# Editing a minibinder against a Pseudomonas anti-anti-sigma factor

The target is an anti-anti-sigma factor from Pseudomonas: MIAAESQNGVTRMAVQGEMTIYTAAELAAAWRPWLANPQSWELDLTQVPEMDGAGLQLLLLAQRELSAAGVALSLLATSPAVEQVLELCRLNSHFQGQHRA

The starting design is an 82-residue minibinder: SKMKQILGQLKQLRKEAKKMIPKVEDKHKKAFKDLKGYIEDFMPIVEGFIAEGNEEPKLIKLYQKTVRHYRAYLNKLIAAAQ

Structure prediction before any mutation:
């Protein structure tokens, strides 16, 4: 399930529930309208208790689509499960301020 | 390498999901097509790590878990389509 709103040229989106192959189709369908004519996304993933490779794939695909449109995806906050996946894949800074040097 | 084994398992799962599409009723076909698509989108990520020679044990465990999830989900779809 997602809750999303657009404010000040930014889409703020919260995901509640697993980001796994079991939920990927629902998430992709819910995300699709927000990828058409997109703004930058700010994602809150604190309520995501589990993530697998399909969940990571959804993040990477969304970022690629946003980047192709000239906007960014950033993570406002992550659950421990999400943070562990990002850290293992060395992506913990990939979404959070990619301007770090 | 274990990353190559993971790619092989993804190829097997893709093949199995594809085989189910003509065998199930129309209302079930989308789920198998979607799973096949997720597997196909995941394969280049694994191929990239193979090219880098990246065999980080925790990354391997994450991807092995992902393959198990895909396998379990495929089995669930097959059962629901019978």
């Amino acid at each position: 399930m997602i809750a999303a709103e657009s404010q000040n040229g930014v889409t703020r989106m919260a995901v509640q529930g697993e980001m796994t192959i079991y939920t990927a189709a629902e998430l992709a369908a819910a995300w699709r309208p927000w990828l058409a004519n997109p703004q930058s996304w700010e994602l809150d993933l604190t309520q995501v208790p589990e993530m697998d490779g399909a969940g990571l794939q959804l993040l990477l695909l969304a970022q690629r689509e946003l980047s192709a449109a000239g906007v960014a995806l950033s993570l406002l906050a992550t659950s421990p499960a999400v943070e562990q996946v990002l850290e293992l894949c060395r992506l913990n800074s990939h979404f959070q301020g990619q301007h770090r040097a | 390498s274990k990353m190559k084994q993971i790619l092989g398992q993804l190829k097997q799962l893709r093949k199995e999901a594809k085989k189910m599409i003509p065998k199930v009723e129309d209302k079930h076909k989308k789920a198998f097509k979607d799973l096949k698509g997720y597997i196909e989108d995941f394969m280049p990520i694994v191929e990239g790590f193979i090219a880098e020679g990246n065999e980080e044990p925790k990354l391997i465990k994450l991807y092995q878990k992902t393959v198990r999830h895909y396998r379990a989900y495929l089995n669930k779809l097959i059962a629901a389509a019978q």

Every structure and effect on binding here is a prediction model's estimate, presumably reasonable but never measured.

The binder meets the target with its second and third helices. From helix 2, L35 rests on target I21, Y38 on I21, A24 and L58, D41 on Q57, and F42 on G53. Early in helix 3, binder K58, L59, L62 and Y63 cover target V85, L88 and C89. Further along, K65 forms a salt bridge with target E50, T66 hydrogen-bonds to the backbone of target G53, and H69 to target D52. Binder Y70 lies against target I21 and A54, and Y73 against I21 and Y22.

Each design is made from, and compared with, the best so far, called the reference.

1. Under Y38M, predicted binding is impaired. The helix 2 tyrosine spans a nonpolar patch formed by target I21, A24 and L58, which a slim, flexible methionine may cover less well. The variant cannot be placed reliably on the target, so this is an inference from the old contacts. The start remains the reference.

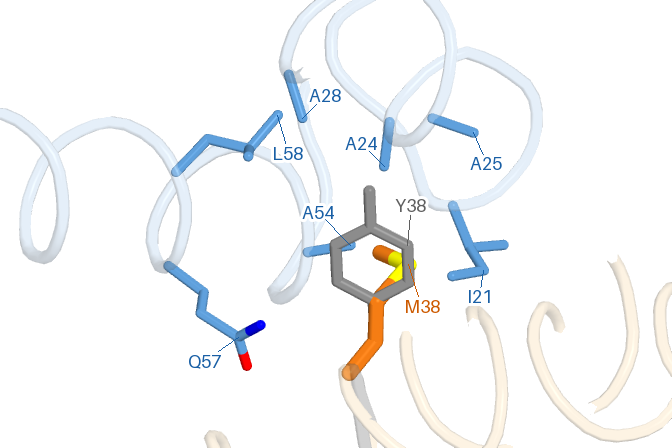
Y38M laid onto the earlier pose near target I21, A24 and L58, with the old side chain gray, the new one orange and target residues blue. In every panel, a dashed line is a polar contact in that particular model; only those that persist from model to model count as bonds in the text.

2. The computed effect of Y73W on binding is a reduction. Binder Y73, in helix 3, sits against target loop residues I21 and Y22. Tryptophan is also aromatic, but its larger ring system may not fit the same space. Its placement is uncertain, and Y73 stays.

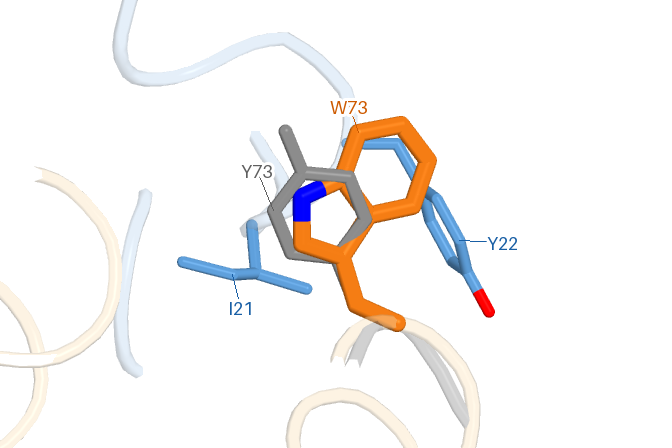
Y73W laid onto the earlier pose, beside target I21 and Y22.

3. Y70I against the reference gives the predicted advantage to the reference. The helix 3 tyrosine touches target I21 and A54. Isoleucine is shorter and branches near the backbone, so it probably cannot reproduce the ring's reach, though no dependable pose confirms this.

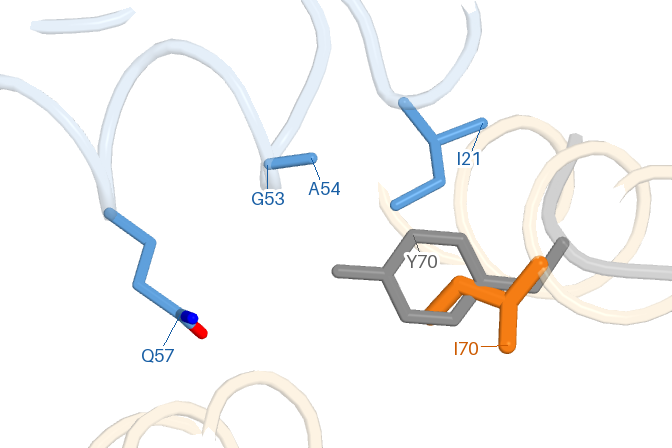
Y70I with target I21, G53, A54 and Q57.

4. In the L62F variant, the binder's modelled hold is far stronger. Leucine at this helix 3 position reaches only target V85, whereas phenylalanine also meets D52, G53 and C89. Binder K65 gains a hydrogen bond to the backbone of target M51 as well. The ring appears to fill space between two stretches of the target, helped by glycine's lack of a side chain. This design becomes the reference.

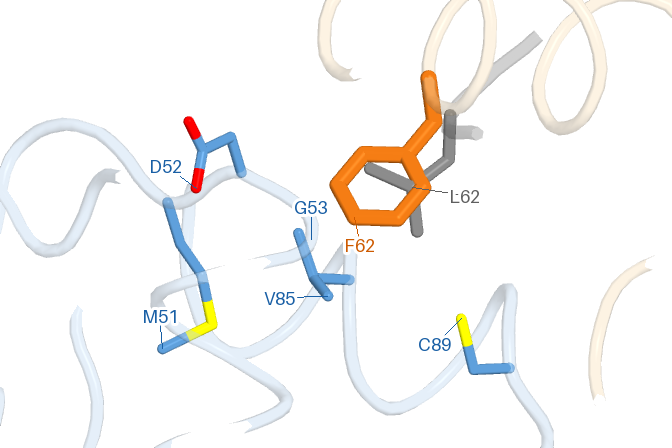
L62F among target M51, D52, G53, V85 and C89.

5. E52S is a predicted winner for binding. Binder E52, in helix 2, forms a salt bridge with target R90, while serine makes no lasting contact with the target. The contacts do not explain the gain, but a modelled salt bridge evidently need not be worth keeping. The reference now carries L62F+E52S.

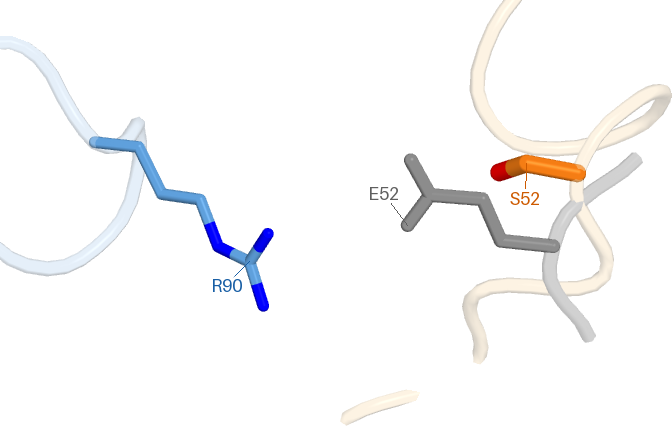
E52S beside target R90.

6. When L35K+K65N is introduced, binding is predicted to weaken greatly. The first edit puts a charge where leucine touches nonpolar target I21. The second replaces a lysine that pairs with target E50, bonds to the M51 backbone and leans on D52 with a shorter, neutral side chain. Either could be costly, and their effects cannot be separated. No reliable pose emerges, and neither edit is kept.

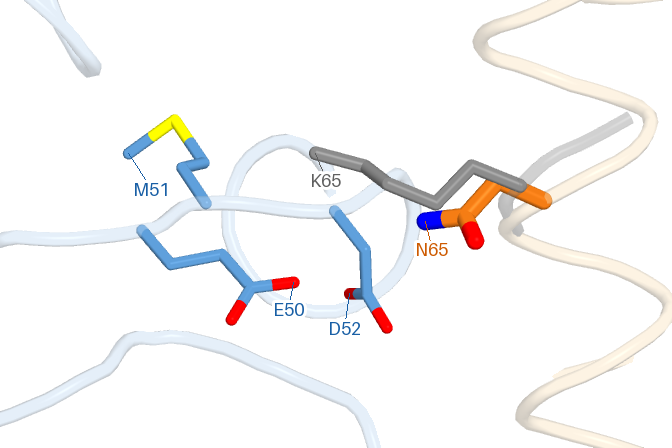
The K65N edit with target E50, M51 and D52.

7. Under Y73I, modelled binding is severely impaired. The tyrosine's contact with target I21 and Y22 gives way to an uncertain pose. Since tryptophan also loses here, hydrophobic character alone seems insufficient, and this loop may prefer a flat ring of tyrosine's size. Y73 is retained.

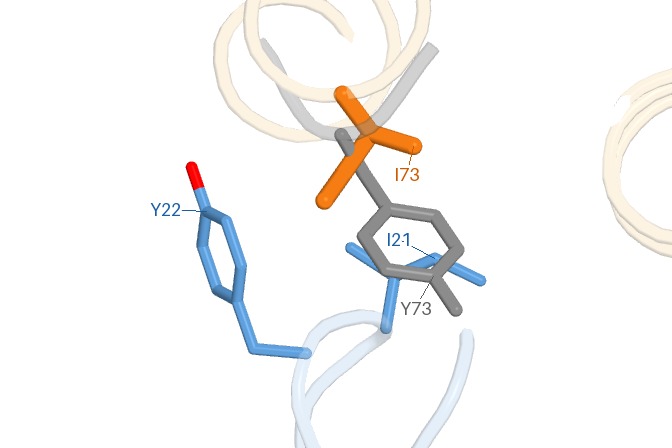
Y73I next to target I21 and Y22.

8. The predicted effect of Y70M on binding is a large reduction. In the current reference, Y70 lies against target I21 and A54 and also hydrogen-bonds to the A54 backbone. Methionine only grazes I21 and has no hydroxyl to supply that bond. Losing both the packing and the polar anchor plausibly explains the drop, and the edit is discarded.

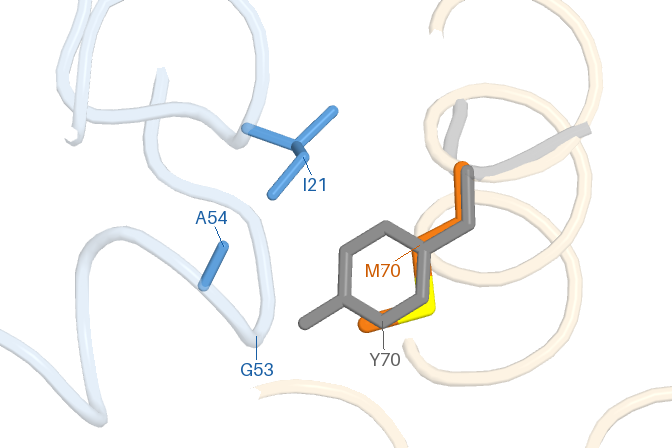
Y70M with target I21, G53 and A54.

9. Between D41L+T66Y and the reference, computed binding strongly favors the reference. Binder D41 only brushes target Q57, while T66 sits against target G53 and bonds to its backbone. A tyrosine may be too bulky for such a close approach. However, the variant has no trustworthy pose, and D41L could share the blame.

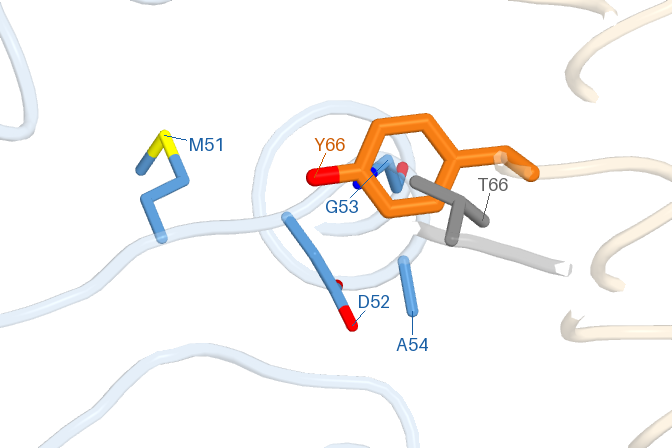
The T66Y edit near target M51, D52, G53 and A54.

10. In the F62I variant, the binder's hold is expected to be far weaker. Phenylalanine bridges target D52 and G53 to V85 and C89, whereas the isoleucine design finds no clear placement. Leucine and isoleucine both fall well short at this position, suggesting that the site needs the ring's breadth and reach. F62 stays.

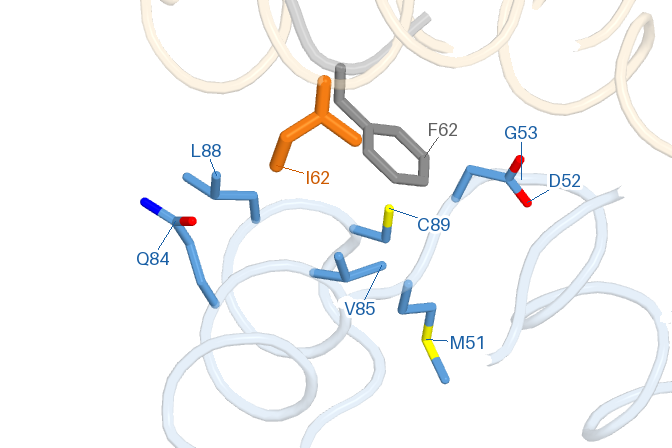
F62I among target D52, G53, V85, L88 and C89.

11. T66H is a predicted loser for binding, by a wide margin. This time the threonine that bonds to the backbone of target G53 is changed alone. Histidine can form hydrogen bonds too, but its ring probably cannot do so in the space that suits a small hydroxyl side chain. The new pose is unresolved, and T66 is kept.

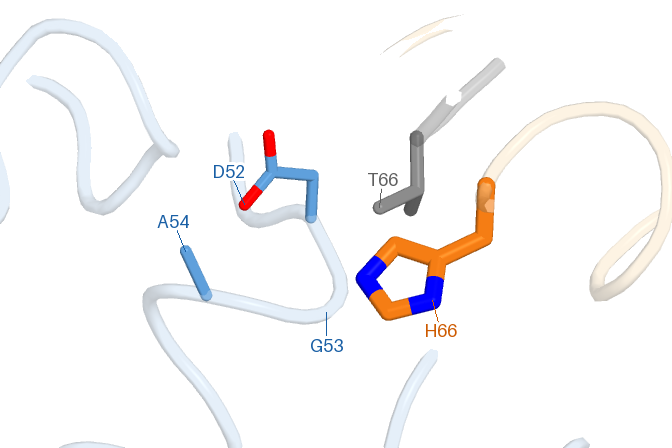
T66H beside target D52, G53 and A54.

12. When Y70R enters the reference, modelled binding is sharply weakened. Arginine hydrogen-bonds to target Q57, and binder Y38 picks up contact with Q57 too. These gains apparently cannot repay the loss of tyrosine's packing against target I21 and A54 and its bond to the A54 backbone. The reference keeps Y70.

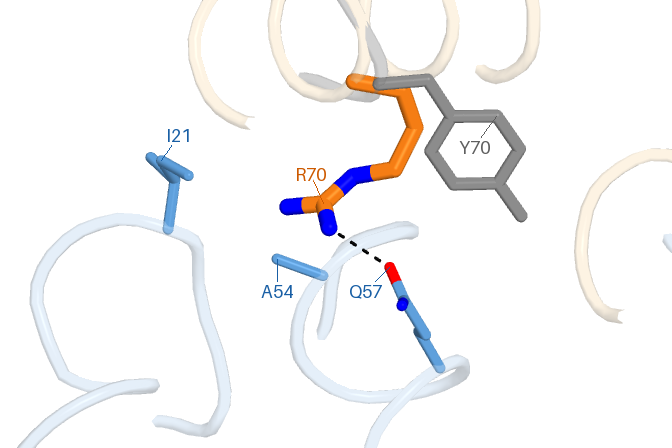
Y70R with target I21, A54 and Q57, the old binder laid onto the new pose.

13. Under F42D+I45M, predicted binding is greatly improved. Both positions lie in helix 2. Aspartate keeps phenylalanine's contact with target G53 and adds a hydrogen bond to Q57, whose amide is a natural partner for a carboxylate. Where isoleucine hardly reaches Q57, the longer methionine settles against target L56 and C89. Binder F49 also comes into contact with C89. Polar pairing and nonpolar packing may both contribute, but neither edit is tested alone. Both join L62F+E52S in the new reference.

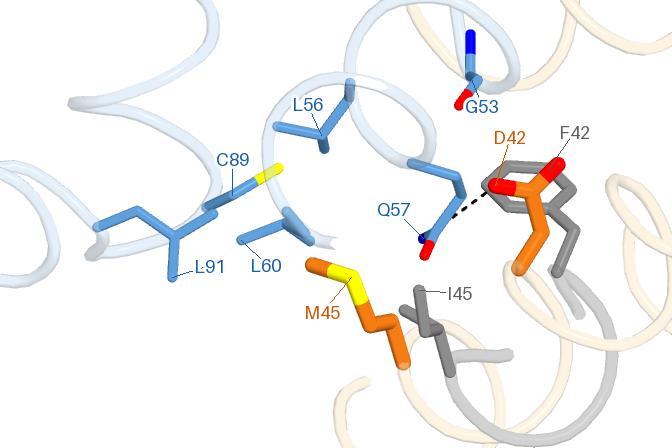
F42D+I45M with target G53, L56, Q57 and C89.

14. The computed effect of P44A on binding is neutral. Neither proline nor alanine at this helix 2 position makes steady contact with the target. Nearby, binder D42 gains packing against target Q57, while D41 loses its backbone hydrogen bond to that residue. Alanine usually suits a helix better than proline, but no benefit shows here, and the edit is not carried forward.

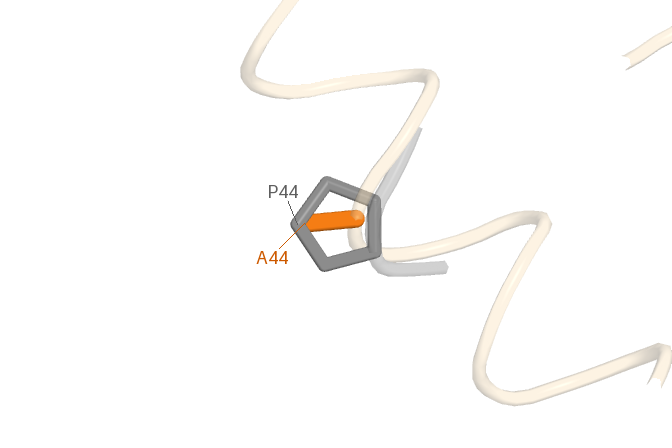
P44A, with no target residue close enough to be drawn.

15. L35Y against the reference is roughly a tie in predicted binding. Tyrosine rests on target I21 as leucine does, which suggests room for a larger side chain with a nonpolar face. Binder D42 gains packing on target Q57, while the hydrogen bonds from the D41 backbone to Q57 and from Y70 to target A54 disappear. That Y70 bond may therefore matter less than the ring's packing. L35 stays.

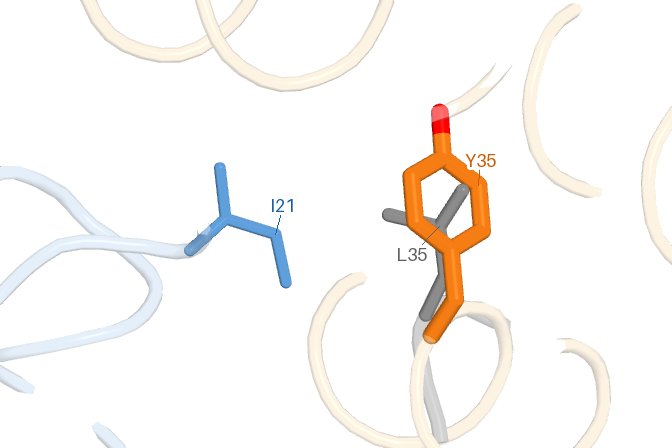
L35Y beside target I21.

16. In the Y38R variant, the modelled hold is about unchanged. Tyrosine now covers target I21, A24, A54, Q57 and L58, and arginine retains only I21 and A24. Binder D41 and D42 also lose their hydrogen bonds to Q57, and M45 its contact with target L56. Arginine's long stem and flat tip may partly mimic a ring, but the contacts do not explain why it ties when methionine loses in the starting design. Y38 is kept.

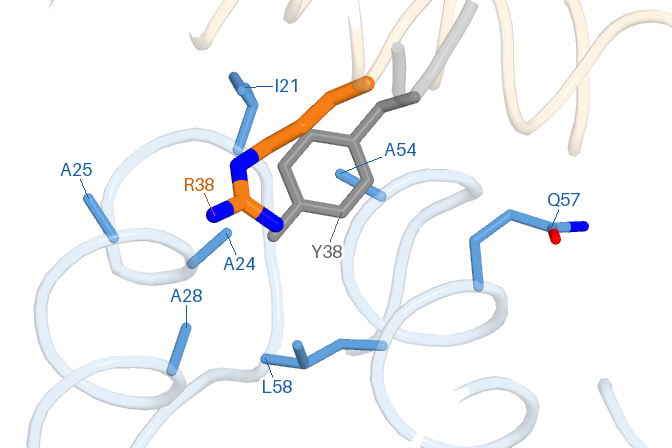
Y38R among target I21, A24, A54, Q57 and L58.

17. K65Y+A72E comes out neutral for predicted binding. In helix 3, tyrosine trades lysine's salt bridge with target E50 for a hydrogen bond, keeps contact with D52 and gives up the bond to the M51 backbone. Glutamate hydrogen-bonds to target Y22, which alanine only skims. Binder H69 gains packing on target T20 and loses it on D52, and binder K30 comes near the like charge of target R32. Gains and losses may cancel, and neither edit is adopted.

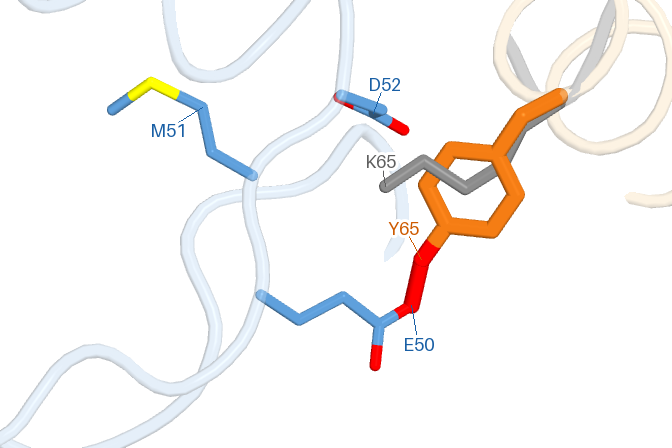
The K65Y edit with target E50, M51 and D52.

The best overall is design 13, which carries F42D+I45M+E52S+L62F. It is predicted to bind far better than the start, with a confidently modelled interface.

Its sequence is: SKMKQILGQLKQLRKEAKKMIPKVEDKHKKAFKDLKGYIEDDMPMVEGFIASGNEEPKLIKFYQKTVRHYRAYLNKLIAAAQ

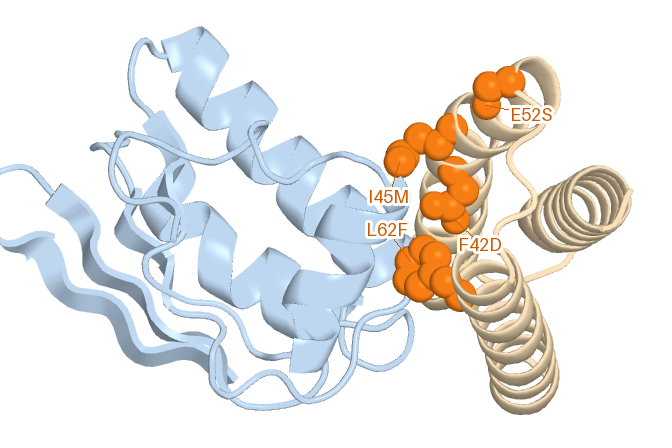
The whole final complex, with the target pale blue, the binder pale orange and the side chains that differ from the start as orange spheres.

For this target, the predictions favor a closely fitted helix 3. They prefer phenylalanine at binder position 62, spanning target D52, G53 and V85, and a small threonine at 66, bonded to the G53 backbone. Tyrosines at 70 and 73 cover target I21, Y22 and A54. Binder K65 and H69 supply polar partners for target E50 and D52, although the salt bridge appears replaceable when K65Y comes with A72E.

On helix 2, the predictions favor aspartate at 42 together with methionine at 45, giving target Q57 a hydrogen-bond partner and L56 and C89 a nonpolar one. Serine is preferred to glutamate at binder position 52, for no evident reason. There is some latitude at 35, which accepts leucine or tyrosine, and at 38, which accepts tyrosine or arginine.

The predictions argue against leucine or isoleucine at 62, a bulky ring at 66, nonaromatic replacements at 70, tryptophan or isoleucine at 73, methionine at 38, and the pair L35K+K65N. Around target I21 and G53, they appear to reward side chains of matching shape more than hydrophobicity or size alone.